# Redesigning a minibinder against Viral A-type inclusion protein

The target is Viral A-type inclusion protein from Hymenobacter.

Target sequence: MLLACQSTPEQSPTGGPAPENTRAAVLQHHDALMARLNGLVQEQLRSKGQLKTLARDTAPEALRRPEARRLRRLLGGLRAAEEAMMTWMHQYQEPDTARLTAHQYEDFWATEAEELRALDRLMSQALDSARTVR

Starting binder sequence: MSEREERLLEEMLEEFREAAERVPEGDIKAVMYRILWKYARHFDPEEREELFEAGKELFAEVLAEKRRR

Predicted starting complex, target first:
């Protein structure tokens, strides 16, 4: 999980869309999430390996079963985050500015920004779970 | 698929193979996603499925090649 760093407020232009709801900001946010995909994939590989090790473990079933269930949930969350990124990339379509009003254009990017914030939360939750696994 | 789209698909696959050679096995999937995104924007969403499938097929091939080395 990335903690929000609160520094002095950035000066945003008054009037027009919020800075994080612009095309440039949305695509920049997507690029930042793409940079985190390698960690997502690495944690999936780690979780799969831990499940294989657990399957060969001689420890009692009462100890192994809860751990296996936890690892499967972690793996499921990591896979869901990866799939959500793929879905976003599959569905992305540049808006036709010749056909949109200014409000429609702003609404489009605000919607995309909200979707990326949801994806960001999903990825961060999965990665935080992987890092706090015991 | 149009001739332009076929050229872009071939370019994507070549770029992916070249980029994948420069990274460790564990990073290849992230390279695949980056390259897919770079090219997917030139295709309608319905046509992107072929891109994604071709990329996944090449990923499996590249991964197998890395493991044989």
């Amino acid at each position: 999980m990335l903690l929000a760093c609160q520094s002095t407020p950035e000066q945003s232009p008054t009037g027009g869309p919020a800075p994080e709801n612009t095309r440039a900001a949305v695509l920049q946010h997507h690029d930042a999430l793409m940079a985190r995909l390698n960690g997502l994939v690495q944690e999936q590989l780690r979780s799969k390996g831990q499940l294989k090790t657990l399957a060969r473990d001689t420890a009692p079933e009462a100890l192994r079963r809860p751990e296996a269930r936890r690892l499967r949930r972690l793996l499921g969350g990591l896979r869901a985050a990866e799939e959500a990124m793929m879905t976003w990339m599959h569905q992305y379509q540049e808006p036709d500015t010749a056909r949109l009003t200014a409000h429609q254009y702003e609404d489009f990017w605000a919607t995309e920004a909200e979707e990326l914030r949801a994806l960001d939360r999903l990825m961060s939750q999965a990665l935080d779970s992987a890092r706090t696994v015991r | 698929m149009s001739e332009r789209e076929e050229r872009l698909l071939e370019e994507m696959l070549e770029e992916f193979r070249e980029a994948a050679e420069r990274v460790p096995e564990g990073d290849i999937k992230a390279v695949m996603y980056r390259i897919l995104w770079k090219y997917a924007r030139h295709f309608d969403p319905e046509e992107r499925e072929e891109l994604f499938e071709a990329g996944k097929e090449l990923f499996a091939e590249v991964l197998a090649e890395k493991r044989r080395r």

All structures and binding outcomes described here are computed predictions, not measurements.

## Round 1: A30L and R48M

What happens when the binder takes A30L in helix 2 and R48M in helix 3? The pair is predicted to be very damaging, and no reliable complex emerges.

The binder's small A30 sits against target N38, where leucine may not fit. Its R48 hydrogen-bonds to the target backbone at M89, H90 and Y92, which a methionine side chain cannot reproduce. Either mutation could be responsible.

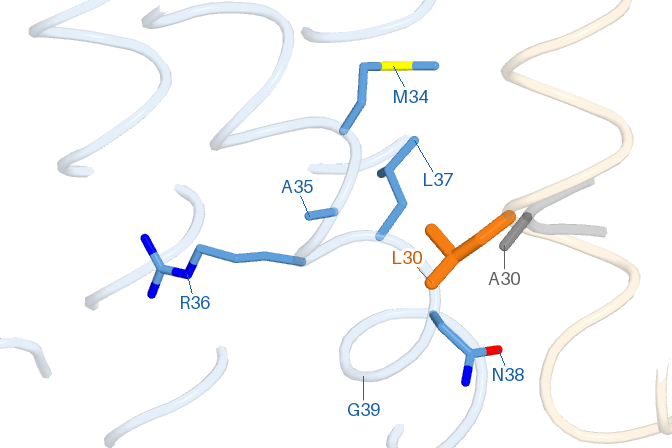
A30L is overlaid on the earlier pose near target L37 and N38, with the old side chain gray, the new one orange and target residues blue. Here and below, any dashes link polar atoms that lie close in one sampled model; the text goes by what most predictions agree on, which may be fewer bonds.

## Round 2: Y33I and F52V

Can branched side chains replace two of the binder's rings, through Y33I in helix 2 and F52V in helix 3? This variant comes out far behind in the prediction, with no convincing placement.

Both rings normally cover target M86 and M89. Binder Y33 also touches target L37 and hydrogen-bonds to E82, while binder F52 meets target H90. Shrinking both probably leaves the methionine patch poorly covered.

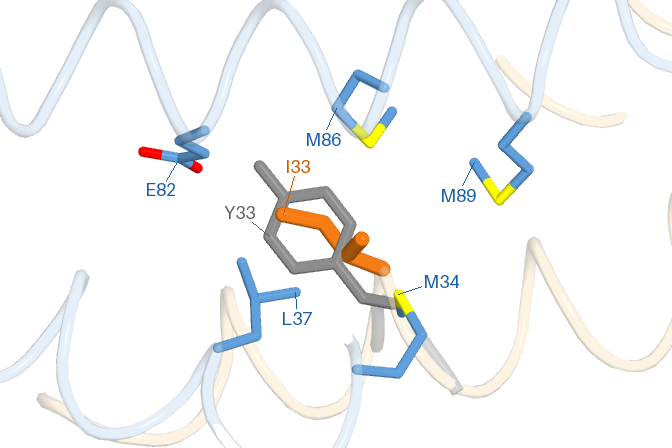
Y33I is shown with target L37, E82, M86 and M89.

## Round 3: Y33L and R48M

How does the binder fare with Y33L alongside R48M? It underperforms badly in silico, and its position becomes uncertain.

Both replacements are nonpolar, so neither can supply the original side-chain hydrogen bonds to target E82 and the backbone around H90. That is a plausible cost, though their shares cannot be separated.

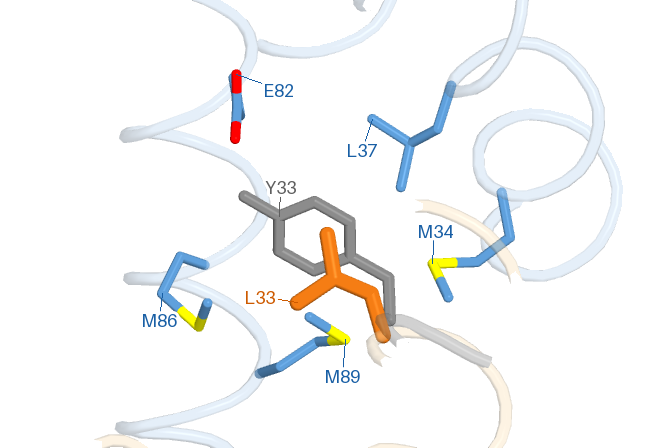
Y33L is superimposed on the earlier pose beside target E82, M86 and M89.

## Round 4: E15D, Y33A, R41K and R48K

What if Y33A joins three charge-preserving mutations, E15D, R41K and R48K? The modelled interface plainly deteriorates.

The binder's A33 only grazes the surface that tyrosine covers, and its K48 bonds to the target backbone at Y92 alone. Binder D27 loses its bond to target N38, although W37 gains contact with target L27 and a bond to D31. The binder's D15, in helix 1, and K41, in helix 2, make no lasting contact. The losses seem to outweigh the gains.

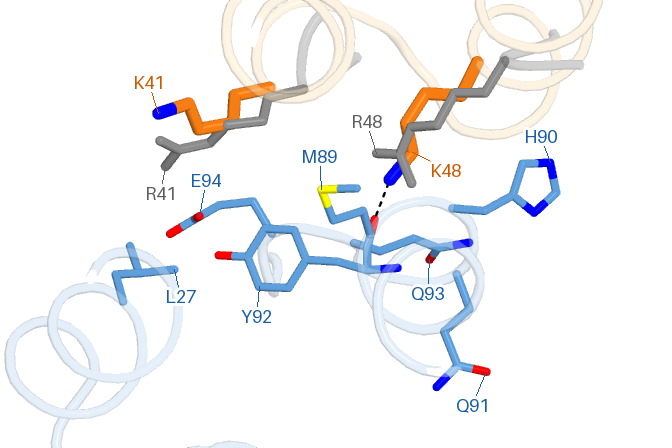
R48K and R41K appear with target L27 and the stretch from M89 to E94.

## Round 5: W37L and E49Y

What comes of removing a ring from helix 2 with W37L and adding one to helix 3 with E49Y? The combination is predicted to be very harmful, leaving no dependable binding geometry.

Binder W37 nestles among target H30, W88, M89 and Y92, a largely aromatic site that leucine probably cannot fill. Replacing binder E49 may also disturb its hydrogen bond to target H90.

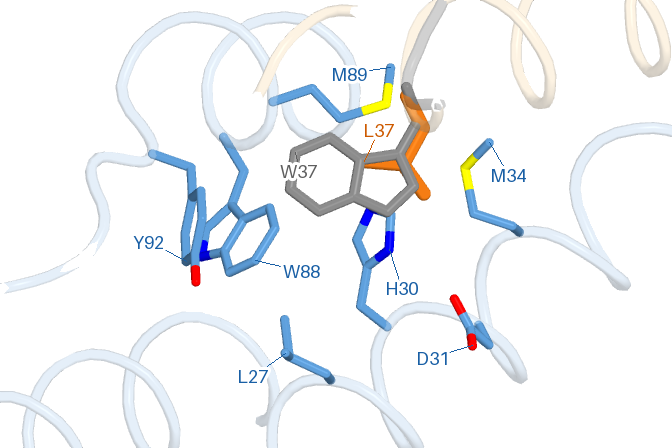
W37L is placed on the earlier pose among target H30, W88, M89 and Y92.

## Round 6: A40V and E49D

How do A40V in helix 2 and E49D in helix 3 affect the binder? The modelled interface improves, and both mutations carry forward in the best design so far.

Valine brushes target M89, which alanine does not steadily reach, and aspartate keeps the hydrogen bond to target H90 with a shorter side chain. Extra nonpolar contact or a less flexible acid could help, but neither is tested alone.

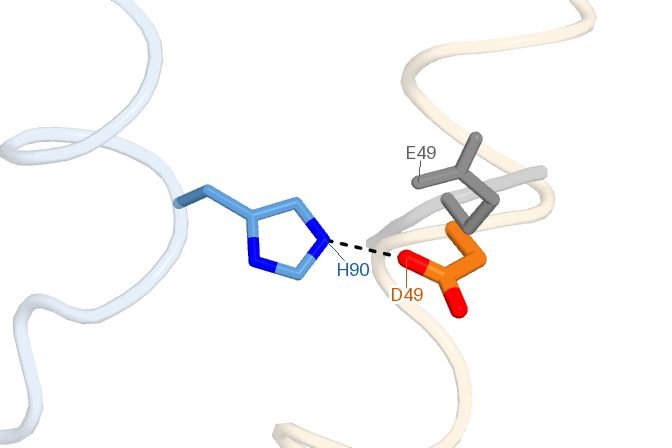
E49D is shown beside target H90.

## Round 7: G26T and F52H

What follows from G26T, in the loop before helix 2, together with F52H? The design falls far behind in the prediction.

Binder T26 retains the backbone hydrogen bond to target Q42 and adds contact with L45. Binder H52 still meets target M86 and H90 but loses M89. A smaller, more polar ring may suit the methionines poorly, or threonine may strain a loop shaped around glycine.

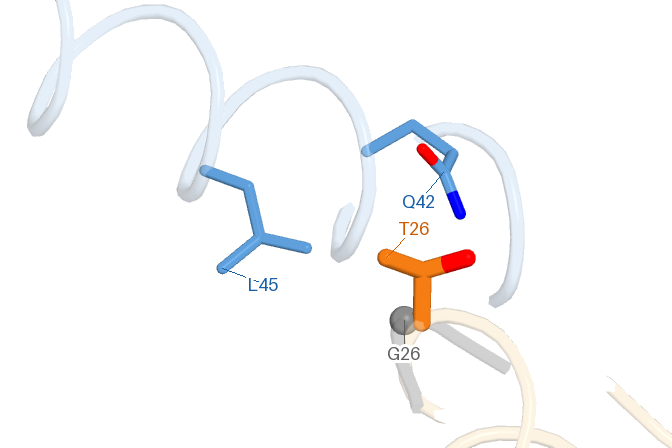
G26T is drawn with target Q42 and L45.

## Round 8: D27L, Y33M, R48V and D49T

Does a less polar binder face, made by D27L, Y33M, R48V and D49T, suit this target? The set is predicted to be severely damaging and yields no trustworthy complex.

Each original residue makes hydrogen bonds: loop residue D27 now to target Q42, Y33 to target E82, R48 to the target backbone, and D49 to target H90. Replacing them together probably removes too much of what orients the binder.

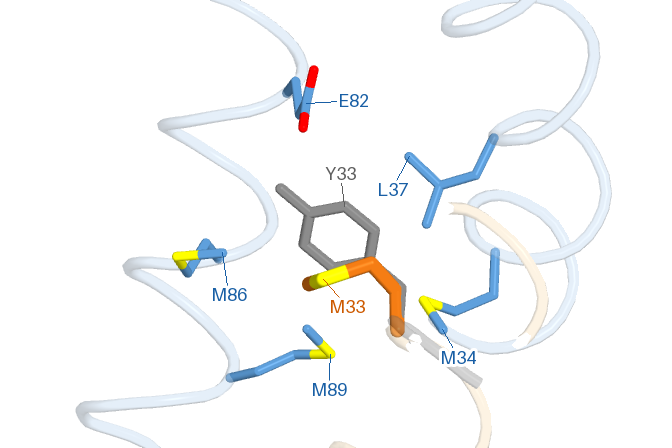
Y33M is overlaid on the earlier pose near target L37, E82, M86 and M89.

## Round 9: G26T, W37G, R41F and D49H

Where do G26T, W37G, R41F and D49H leave the design? It underperforms by a wide margin in silico and cannot be placed reliably.

Glycine removes the large ring that lies against target L27, H30, W88, M89 and Y92, and may also loosen helix 2. The other mutations put contacts with target Q42, Y92 and H90 at risk, so W37G is only one suspect.

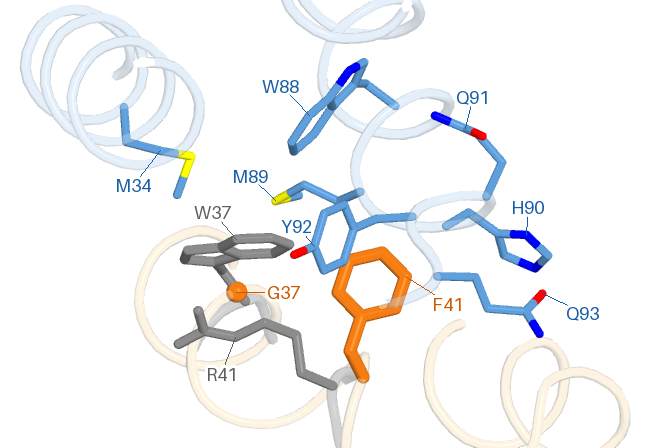
W37G and R41F are superimposed on the earlier pose beside target W88, M89 and Y92.

## Round 10: D27E and R48K

Do the conservative mutations D27E and R48K make a difference? Together they are predicted to be advantageous, and both enter the best design so far.

Binder E27 trades a hydrogen bond to target Q42 for light contact with N38 and Q42. Binder K48 preserves arginine's bonds to the target backbone at H90 and Y92, as its ammonium group is a good partner for carbonyl oxygens. The contacts do not explain the gain, but they show that lysine can serve here despite round 4.

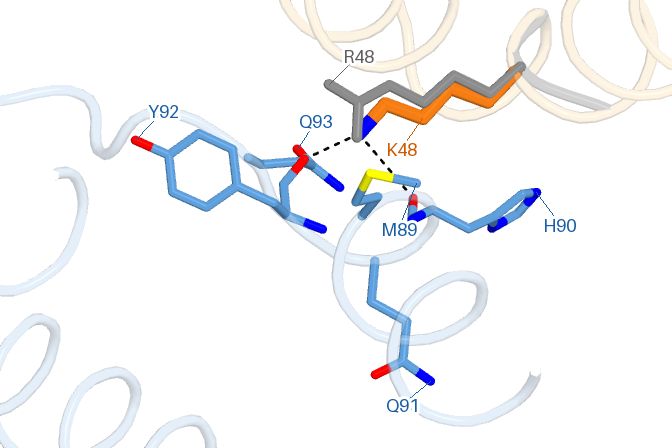
R48K appears alongside target M89 through Q93.

## Round 11: K29R and R34K

What does exchanging basic residues in helix 2, through K29R and R34K, achieve? The swap is predicted to be tolerated, with no clear change, and is not kept.

Binder R29 maintains contact with target V41 and the salt bridge to E82, adding a hydrogen bond to Q44. Binder position 34 skims target M34 either way, while Y33 loses contact with target M89. An extra hydrogen bond need not bring a net benefit.

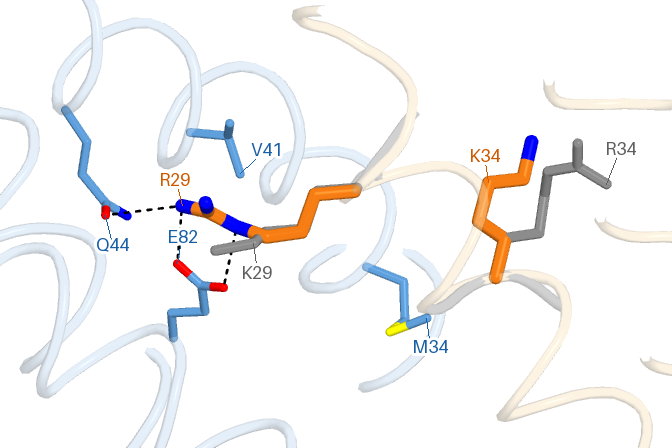
K29R and R34K are shown with target M34, V41, Q44 and E82.

## Round 12: E27G, A30T, K48R and D49E

What if E27G and A30T accompany the reversions K48R and D49E? The prediction puts this variant far behind, without a credible bound arrangement.

The restored residues both bond to the target in the starting design, so suspicion falls mainly on the new ones. Glycine may make the loop too flexible, and branched threonine may crowd target N38 or destabilize its own helix.

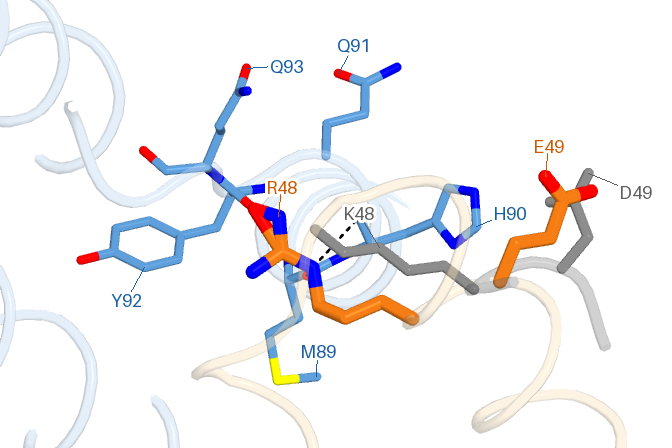
K48R and D49E are drawn near target M89, H90 and Y92.

## Round 13: R34A and P45L

How does the binder respond to R34A in helix 2 and P45L at the start of helix 3? The pair is predicted to be harmless but no real advance, so the best design so far stays.

Alanine keeps a faint contact with target M34, suggesting that arginine contributes little there. Leucine leans on target H90, whereas proline meets Q93, and binder W37 picks up target L27.

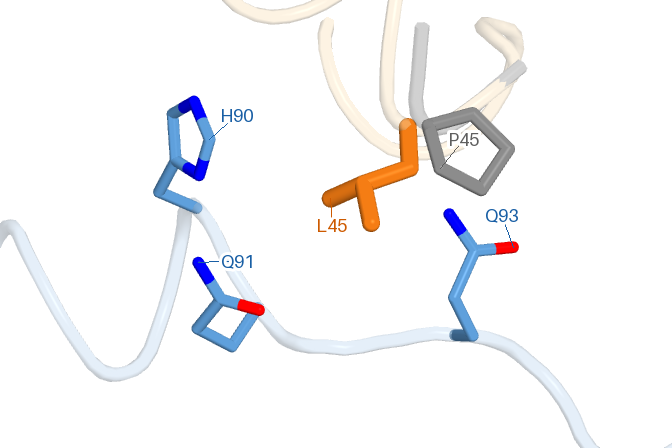
P45L is shown with target H90, Q91 and Q93.

## Round 14: G26N, V40A, D49L and F52I

What is the effect of combining G26N, V40A, D49L and F52I? The modelled interface deteriorates sharply, and the binder adopts a different pose.

Its N26 makes a backbone hydrogen bond to target R23 instead of Q42, and its A40 grazes target M86. Binder L49 and I52 leave target H90 for N38 and L37, respectively. Losing the acid and the ring may release helix 3 from its usual site.

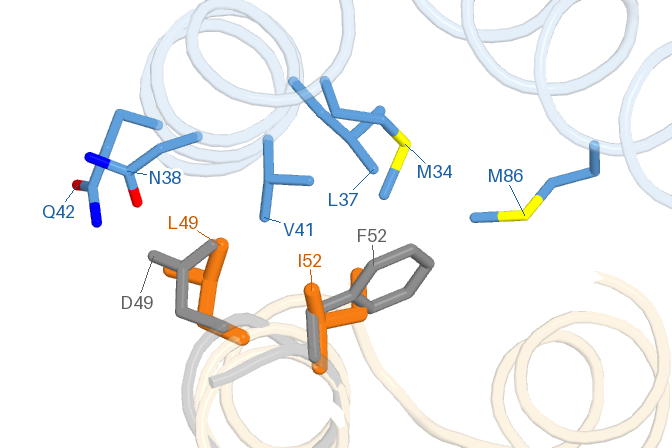
F52I and D49L appear near target L37 and N38, with the old binder overlaid on the new pose.

## Round 15: A30S, P45Q, K48T and F52H

Can the binder use the polar side chains introduced by A30S, P45Q, K48T and F52H? They are predicted to be highly harmful as a group, and no clear binding mode remains.

Threonine is probably too short for lysine's bonds to the target backbone, and histidine again replaces the nonpolar ring over target M86 and M89. Altered contacts at target N38 and Q93 may contribute too.

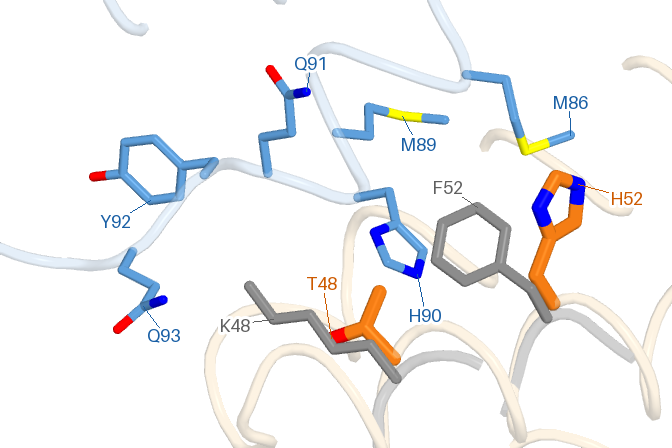
K48T and F52H are placed on the earlier pose near target M86, M89, H90 and Y92.

## Round 16: E27Y and F52L

What happens with a ring added to the loop by E27Y and another removed by F52L? The variant underperforms heavily in silico.

Binder Y27 settles against target N38 and Q42, and W37 gains contact with target L27 and a hydrogen bond to H30. Binder L52, however, keeps only target H90 and loses both methionines. This suggests that position 52 needs phenylalanine's shape as well as its hydrophobicity, although E27Y may carry its own cost.

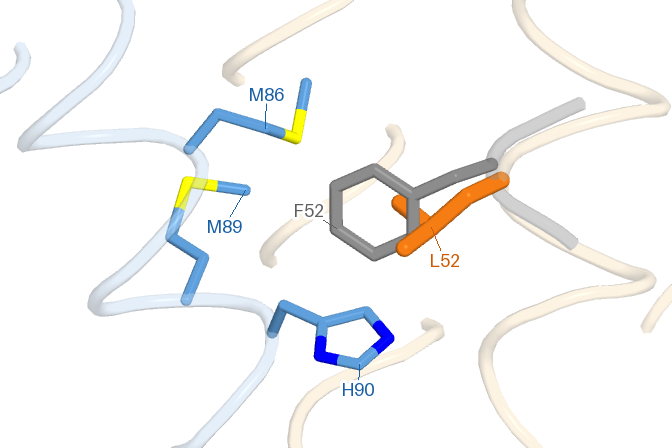
F52L is drawn with target M86, M89 and H90.

## Round 17: E15D, G26D, D44K and A60E

How do the charged replacements E15D, G26D, D44K and A60E fare? They come out ahead in the prediction, and all four join the best design so far.

Binder D26 keeps the backbone hydrogen bond to target Q42 and now also rests against that residue. In the loop before helix 3, binder K44 lightly touches target Q93, while neighboring P45 gains target Q91. Binder positions 15 and 60 have no persistent target contact. A closer fit at both ends of the interface may explain the gain, as may the altered charge distribution.

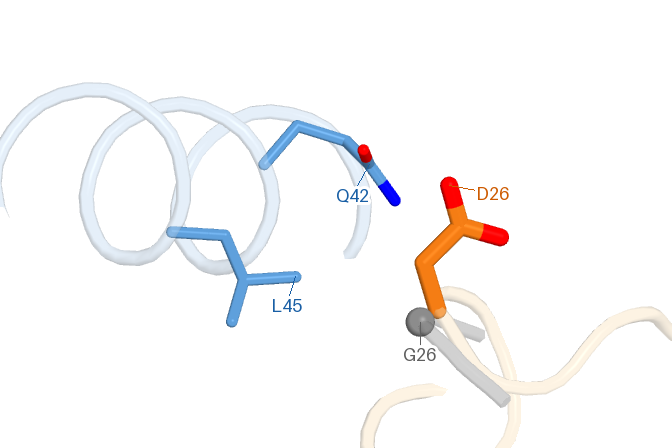
G26D is shown beside target Q42 and L45.

## Round 18: Y33A and G55A

What does Y33A do when paired with G55A in helix 3? The combination is predicted to be tolerated, finishing about level, and is not carried forward.

Binder A33 meets target M34 and M86 but gives up L37, M89 and the bond to E82. Binder W37 gains target M34, while K56 loses target M86. The binder's A55 makes no steady contact, though it could compensate by stabilizing its helix. Tyrosine thus appears dispensable in this setting.

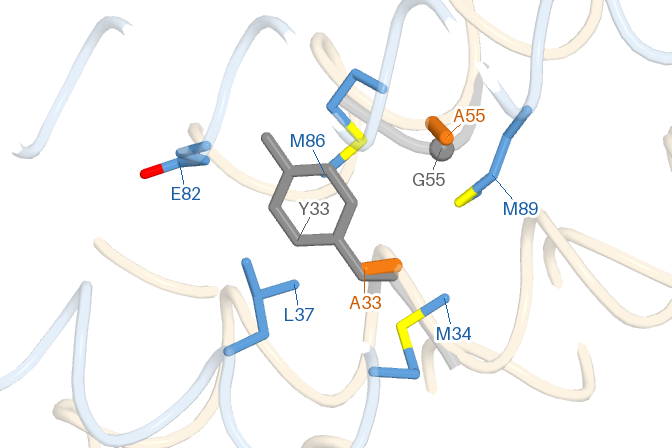
Y33A and G55A appear with target M34, L37, E82, M86 and M89.

## Round 19: E27Q and K29R

Does neutralizing a loop residue with E27Q, alongside K29R, shift the balance? The pair is predicted to be harmless, with no clear benefit, and is left out.

Binder Q27 only brushes target N38. Binder R29 keeps target V41 and E82 and again bonds to Q44, but it also approaches the target's own K48. Repulsion between those positive charges may offset the new bond.

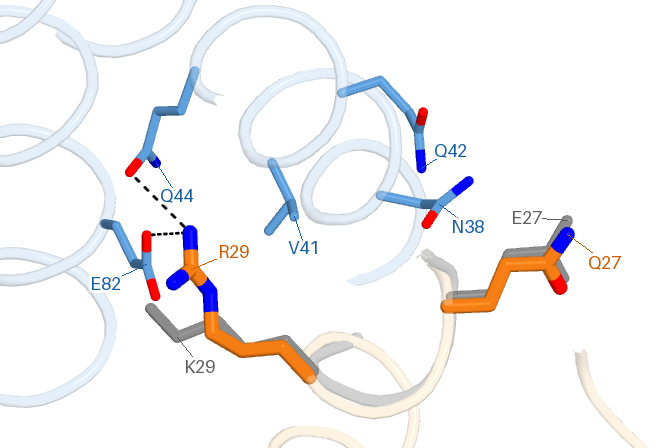
K29R and E27Q are shown with target N38, V41, Q44 and E82.

## What this target wants from a binder

The best design overall comes from round 17 and is far ahead of the start in the prediction, with a confidently modelled interface. It carries E15D, G26D, D27E, A40V, D44K, R48K, E49D and A60E.

Final binder sequence: MSEREERLLEEMLEDFREAAERVPEDEIKAVMYRILWKYVRHFKPEEKDELFEAGKELFEEVLAEKRRR

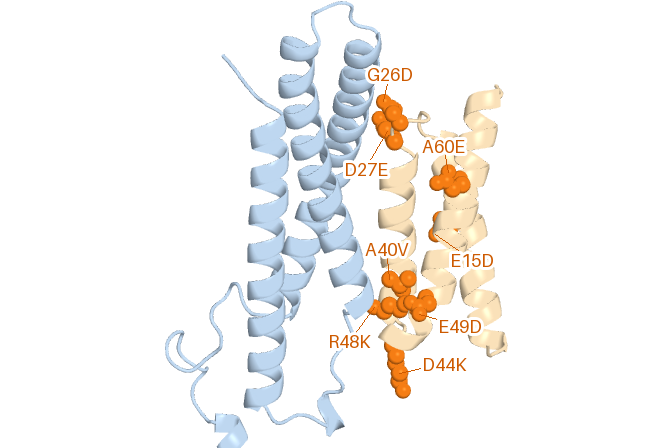
The whole final complex shows the target in pale blue and the binder in pale orange, with side chains that differ from the start as orange spheres.

The predictions favor an aromatic center, with binder W37 among target L27, H30, W88, M89 and Y92, and binder F52 across target M86, M89 and H90. Every variant replacing either fares much worse, though always with other mutations present. Binder Y33 extends this center but appears more negotiable.

Around it, they favor polar anchors. Binder position 48 suits a long hydrogen-bond donor such as lysine for the target backbone at M89, H90 and Y92, and position 49 suits an acid facing target H90. A basic residue at binder position 29 pairs with target E82, while binder D26 holds target Q42 through a backbone bond.

The modelled results argue against shrinking the binder's rings at 37 and 52, enlarging its A30, or making positions 48 and 49 nonpolar. New contacts at the rim are not predicted to rescue a design that gives up its fit at the center.